# Nanobody design against a pyrroline-5-carboxylate reductase-like protein

The target is a pyrroline-5-carboxylate reductase-like protein from Thermoprotei, possibly a single domain of it: MKIMEDLTIGILGAGKIGSAIVRAIRLKYPSIHVIATARKDETLRNVKDLEVETTKDNNYAVNKSDVIILSVKPQHFPTVLRQVGIESWRDKVVISIMAGVKLSTLSTLLNNAEVYRAMPNINAIVYKSTTTIAENNGKSRELVENIFKTLGNVYWLPEEYLDIWTALVR

The starting nanobody, numbered sequentially rather than by an antibody scheme: QVQLQESGGGLVQPGGSLRLSCAASGSTVSGNTVGWYRQAPGKQREPVAISLTDGLTAYAEPVKGRFTISRDNAQNKVYLQMNSLKPEDTAVYYCWLKVNRRPGFSWGQGTQVTVSS

All structures and binding effects here come from computation, not experiment.

## 1. Positions 52, 54 and 56

With alanine in place of Leu52, arginine in place of Asp54 and serine in place of Leu56, the predicted binding outlook is negative. In the parent sequence, these CDR2 residues cover a largely nonpolar patch: Leu52 and Asp54 lie against the target's Tyr155, Asp54 also hydrogen-bonds to it, and Leu56 reaches Thr130, Leu168, Val169 and Arg170. The variant cannot be placed reliably on the target. Shortening both leucines probably removes useful packing, though the arginine may share the blame. The starting design is kept.

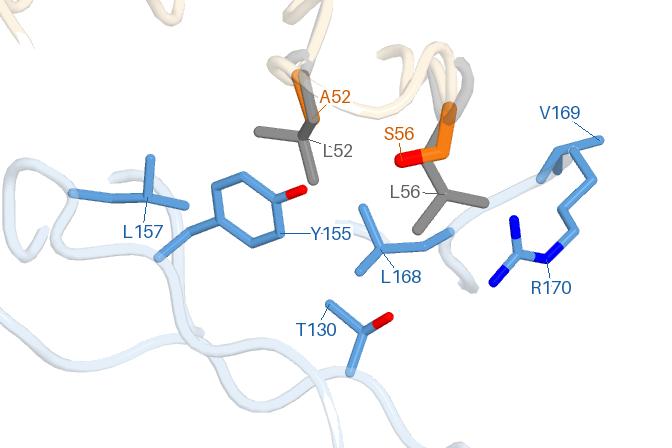
Serine in place of Leu56 and alanine in place of Leu52, overlaid on the parent complex near target Tyr155 and Leu168, with old side chains gray, new ones orange and target residues blue. Each close-up shows one of several predicted models, with close polar atoms joined by dashes; the text goes by what most predictions agree on, which may be fewer bonds.

## 2. Position 58

The predicted outcome of histidine in place of Ala58 is a loss of target engagement. This CDR2 alanine fits against Trp165 and Leu168 on a target helix, and with histidine no dependable complex emerges. I suspect the ring is too large or too polar for a spot that suits a methyl group. Alanine stays.

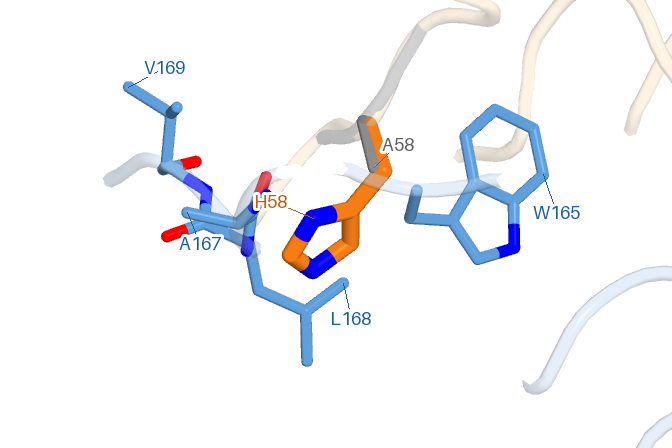
Histidine in place of Ala58, overlaid on the parent complex beside target Trp165 and Leu168.

## 3. Position 101

For binding to the target, serine in place of Arg101 is predicted to be beneficial. Neither residue makes a persistent contact from this CDR3 position, although over in CDR2, Asp54 gains a backbone hydrogen bond to the target's Tyr155. The local contacts do not explain the gain. This variant becomes the parent sequence.

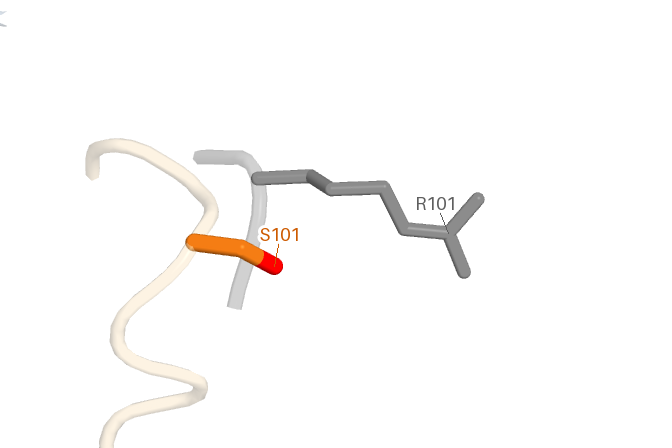
Serine in place of Arg101, with no target residue near enough to draw.

## 4. Positions 33, 53 and 54

Isoleucine in place of Thr33, proline in place of Thr53 and asparagine in place of Asp54 give a strongly positive predicted binding outlook. In CDR1, Thr33 only grazes the target's Tyr155 and Leu157, whereas isoleucine rests firmly against both. Pro53 trades threonine's hydrogen bond to Tyr155 for packing. Asn54 stays against that ring but hydrogen-bonds to the target's Thr130 instead.

CDR3 responds too: Lys98 settles against the target's Glu135 and Trp156 and bonds to the Trp156 backbone, while Trp96 loses touch with Pro158. My reading is that Tyr155 favors nonpolar cover over these particular hydrogen bonds, but no single substitution can take the credit. All three are carried forward.

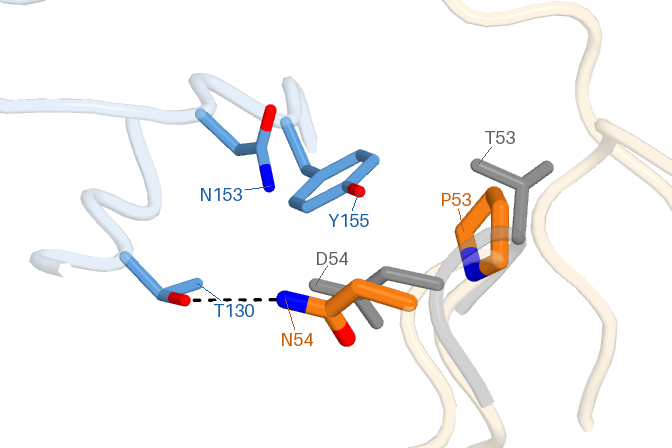
Asparagine in place of Asp54 and proline in place of Thr53, near target Thr130, Asn153 and Tyr155.

## 5. Positions 100, 101 and 105

The modelled outcome of glycine in place of Asn100, threonine in place of Ser101 and leucine in place of Phe105 is weaker engagement. Asn100 ties CDR3 to a target strand, hydrogen-bonding to the backbone of Val154 and Trp156 and lying against Tyr155, while its own backbone bonds to Arg141. Glycine keeps none of this, and the bond from Lys98 to Trp156 also disappears.

Thr101 picks up a backbone bond to Arg141, which serine only brushes, and Leu105 meets the target's Pro158 as phenylalanine does. Losing the asparagine amide is the likeliest cost. The parent sequence stands.

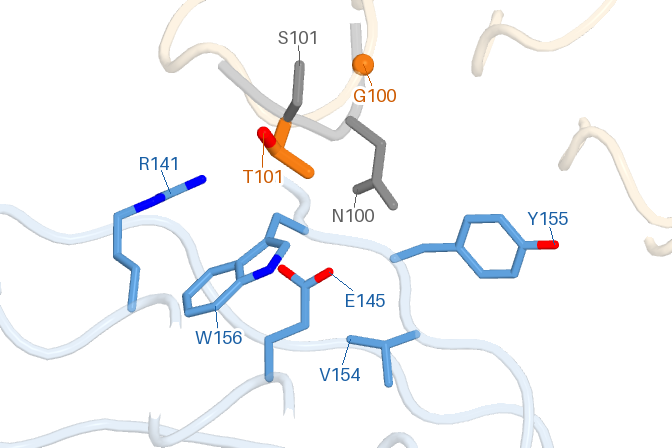
Glycine in place of Asn100 and threonine in place of Ser101, near target Arg141, Val154, Tyr155 and Trp156.

## 6. Positions 50, 100 and 105

For binding, tryptophan in place of Ile50, phenylalanine in place of Asn100 and leucine in place of Phe105 are predicted to be very harmful. No credible binding arrangement remains to inspect. Ile50 in CDR2 normally nestles against the target's Leu157 and Tyr161, where tryptophan may be too bulky, and a phenyl ring at 100 cannot reproduce asparagine's side-chain hydrogen bonds. Either could outweigh the change beside Pro158. None is kept.

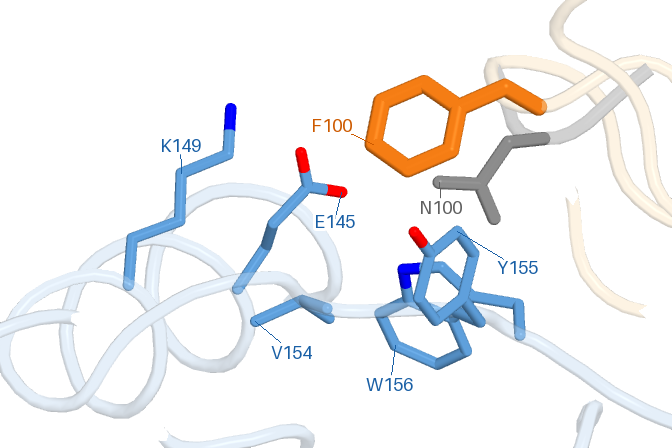
Phenylalanine in place of Asn100, near target Val154, Tyr155 and Trp156.

## 7. Positions 59 and 105

With valine in place of Tyr59 and leucine in place of Phe105, the computed binding outlook is positive. Tyr59 in CDR2 skims the target's Ile164, and valine makes similarly faint contact with Ile164 and Leu168. Leu105 preserves the packing against Pro158.

The clearer difference is in the nanobody framework, where Tyr37 now lies against the target's Glu160 and Tyr161 and hydrogen-bonds to Glu160. The smaller side chains may let the nanobody seat a little differently, though their contributions cannot be separated. Both enter the parent sequence.

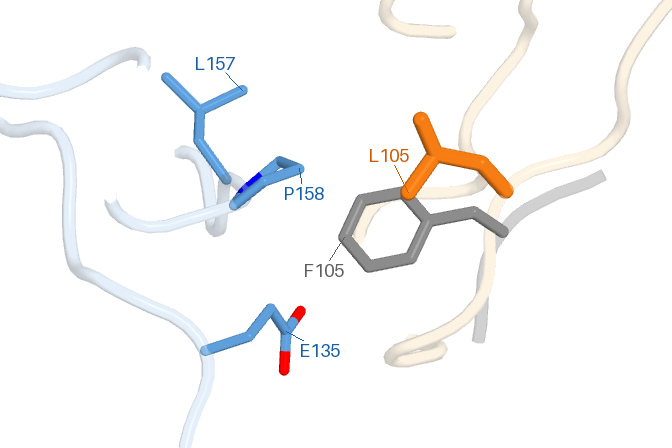
Leucine in place of Phe105, near target Glu135, Leu157 and Pro158.

## 8. Positions 53, 59 and 98

The predicted outcome of serine in place of Pro53, tyrosine in place of Val59 and arginine in place of Lys98 is a large loss of engagement. The variant has no trustworthy placement. Lys98 in the parent forms a salt bridge with the target's Glu135 and bonds to the Trp156 backbone, all close to the positively charged Arg141. Arginine keeps the charge, but its broader tip may fit poorly there. Removing proline from Tyr155 and restoring Tyr59 could also matter. The parent sequence is retained.

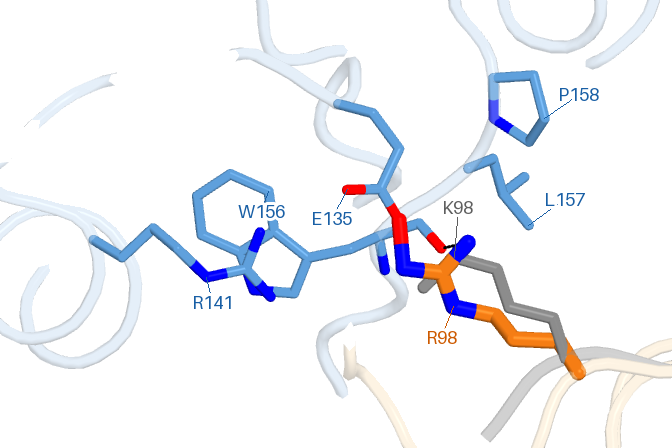
Arginine in place of Lys98, near target Glu135, Arg141 and Trp156.

## 9. Positions 50, 54 and 59

For binding, phenylalanine in place of Ile50, valine in place of Asn54 and lysine in place of Val59 are predicted to be harmful. Phe50 keeps isoleucine's contacts with the target's Leu157, Tyr161 and Trp165 and adds Ile164, while the nanobody's Ala58 shifts from Trp165 toward Ile164. Val54 still touches Tyr155 but cannot bond to Thr130 through its side chain, and Lys59 remains peripheral. The wider reach at 50 apparently does not compensate for the lost hydrogen bond or the altered fit. The variant is dropped.

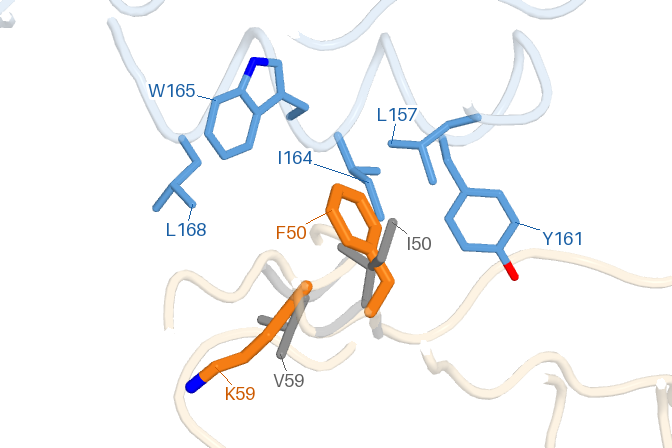
Phenylalanine in place of Ile50 and lysine in place of Val59, near target Leu157, Tyr161, Ile164 and Trp165.

## 10. Positions 53 and 98

Tryptophan in place of Pro53 and methionine in place of Lys98 give a strongly negative predicted binding outlook. Again the complex is too uncertain to read. Methionine resembles lysine's aliphatic stem but lacks the amino group that pairs with the target's Glu135, and tryptophan puts a large ring where compact proline meets Tyr155. Either is a plausible cause, and neither is adopted.

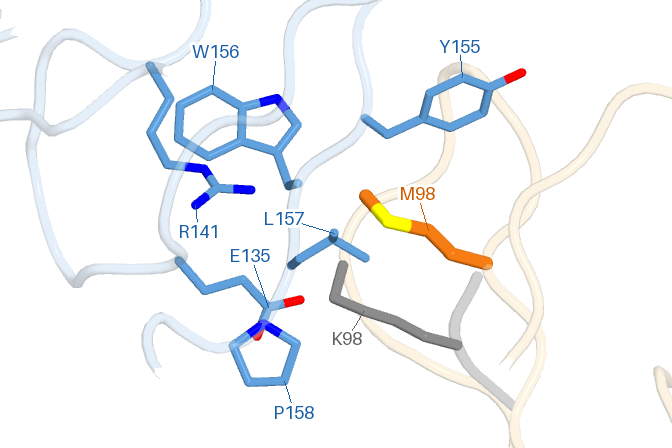
Methionine in place of Lys98, near target Glu135, Arg141 and Trp156.

## 11. Position 52

The modelled outcome of isoleucine in place of Leu52 is a loss of engagement. Both isomers contact the target's Tyr155 and Trp165, but with isoleucine the nearby nanobody residue Asn54 no longer rests on Tyr155. Branching closer to the backbone may nudge CDR2 out of position, so shape seems to matter as well as hydrophobicity. Leucine stays.

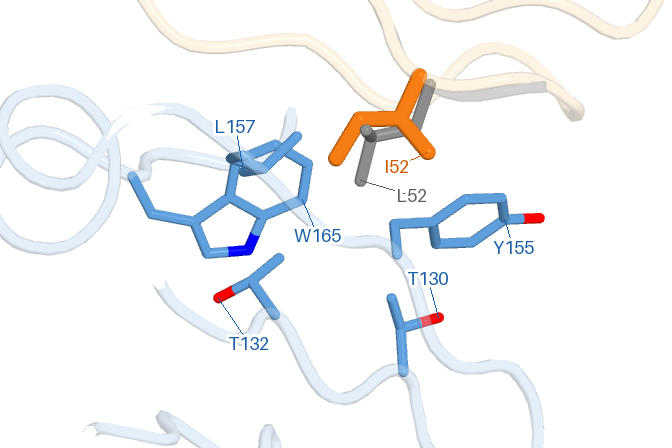
Isoleucine in place of Leu52, near target Tyr155, Leu157 and Trp165.

## 12. Position 98

For binding, glutamate in place of Lys98 is predicted to be very harmful. One might expect an acid to suit the target's Arg141, but Glu98 finds no lasting partner, and lysine's interactions with Glu135 and Trp156 vanish. The nanobody's Asn100 also lets go of Arg141, Val154 and Tyr155, although Ser101 gains a backbone bond to Arg141.

This single substitution suggests that lysine anchors the surrounding loop. The earlier variants carrying arginine or methionine are consistent with a need for both its charge and its shape. Lys98 is retained.

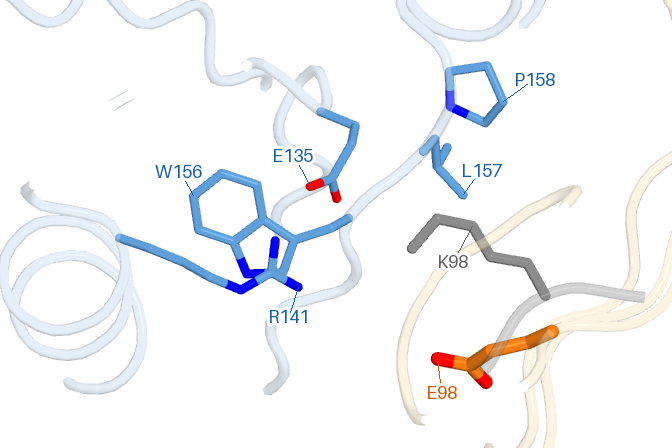
Glutamate in place of Lys98, near target Glu135, Arg141 and Trp156.

## 13. Positions 52, 56 and 98

With methionine in place of Leu52, phenylalanine in place of Leu56 and arginine in place of Lys98, the computed binding outlook is strongly negative. No convincing complex forms. In the parent, both leucines lean on the target's Trp165, with Leu52 also against Tyr155 and Leu56 against Thr130. Their replacements are still hydrophobic but differently shaped. Arginine at 98 is suspect once more, though it has not been tested alone. The parent sequence stands.

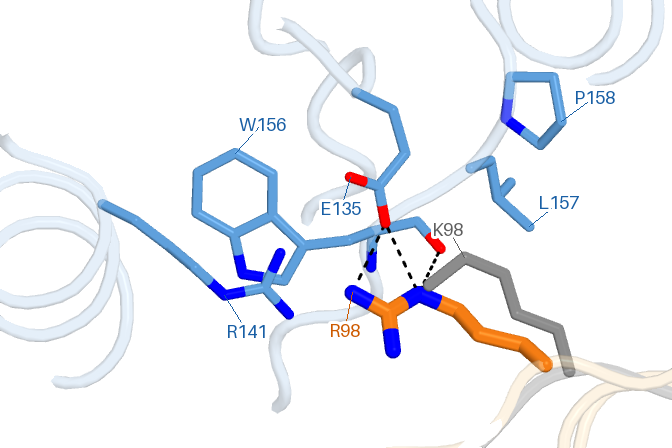
Arginine in place of Lys98, beside target Glu135, Arg141, Trp156 and Pro158.

## 14. Position 103

The predicted outcome of tyrosine in place of Pro103 is poorer engagement. Proline only brushes the target's Glu135, and tyrosine makes no consistent contact. Elsewhere in CDR3, Ser101 gains a hydrogen bond to the target's Glu145, while Lys98 moves away from Arg141 and Asn100 loses its backbone bond to that arginine. Proline may help mainly by holding the loop in shape, and it is kept.

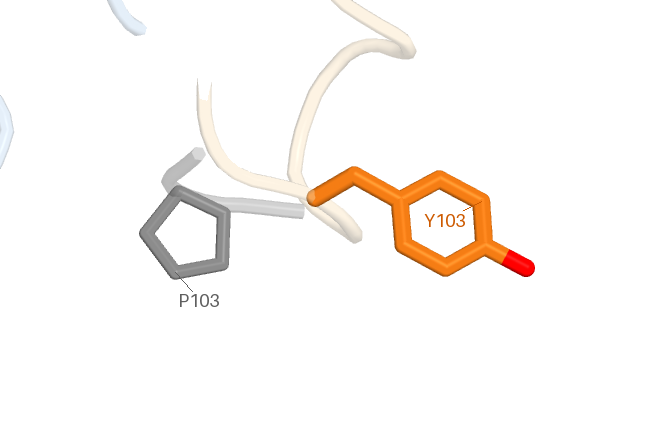
Tyrosine in place of Pro103, with the parent overlaid on the variant complex and no target residue near enough to draw.

## 15. Positions 33, 52 and 57

For binding, leucine in place of Ile33, threonine in place of Leu52 and glycine in place of Thr57 are predicted to be very harmful. Leu33 still meets the target's Tyr155 and Leu157, Thr52 still meets Tyr155 and Trp165, and the light contact at 57 moves from Trp165 to Leu168.

Their neighbors change more: Ile50 and Ala58 both lose Trp165, and Leu56 leaves Thr130 for Leu168. A smaller residue at 52 and a flexible glycine may together loosen CDR2's hold on the tryptophan. The variant is not kept.

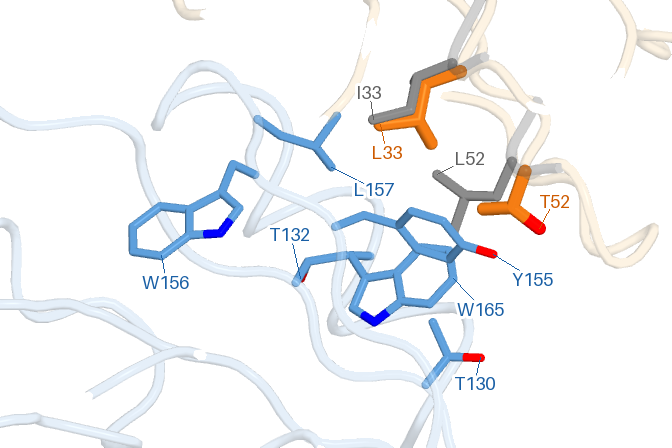
Threonine in place of Leu52 and leucine in place of Ile33, near target Tyr155, Leu157 and Trp165.

## What the predictions favor

The best design is variant 7, carrying Ile33, Pro53, Asn54, Val59, Ser101 and Leu105. It is predicted to bind far better than the start, with a confidently modelled interface.

Its sequence is: QVQLQESGGGLVQPGGSLRLSCAASGSTVSGNIVGWYRQAPGKQREPVAISLPNGLTAVAEPVKGRFTISRDNAQNKVYLQMNSLKPEDTAVYYCWLKVNSRPGLSWGQGTQVTVSS

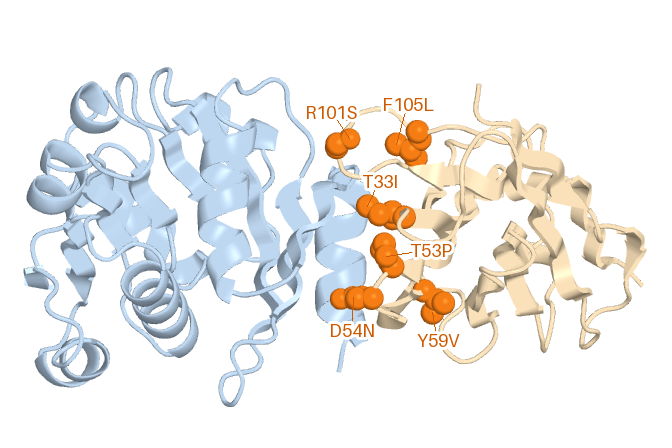
The final complex, with the target pale blue, the nanobody pale orange and side chains that differ from the start as orange spheres.

The predictions favor closely fitted aliphatic cover over the target's Tyr155, Leu157, Tyr161 and Trp165, supplied by the nanobody's Ile33, Ile50, Leu52, Pro53 and Leu56. Position 58 suits a small residue against Trp165 and Leu168, and Leu105 is enough to cover Pro158. The nanobody's Trp36, Tyr37, Pro47 and Trp96 gather around target Tyr161, and Lys64 meets Leu168, though none of these positions was varied.

The favored polar residues have specific partners on the target: Lys98 for Glu135 and the Trp156 backbone, Asn100 for the backbone of Val154 and Trp156, and Asn54 for Thr130. Serine is preferred to arginine at 101.

The clearest things to avoid are an acid at 98, histidine at 58, isoleucine at 52 and tyrosine in place of Pro103. Variants that put large aromatics at 50, 53 or 56, shorten the CDR2 leucines or remove the amide at 54 or 100 also fare worse in the predictions, although those substitutions appear only in combination.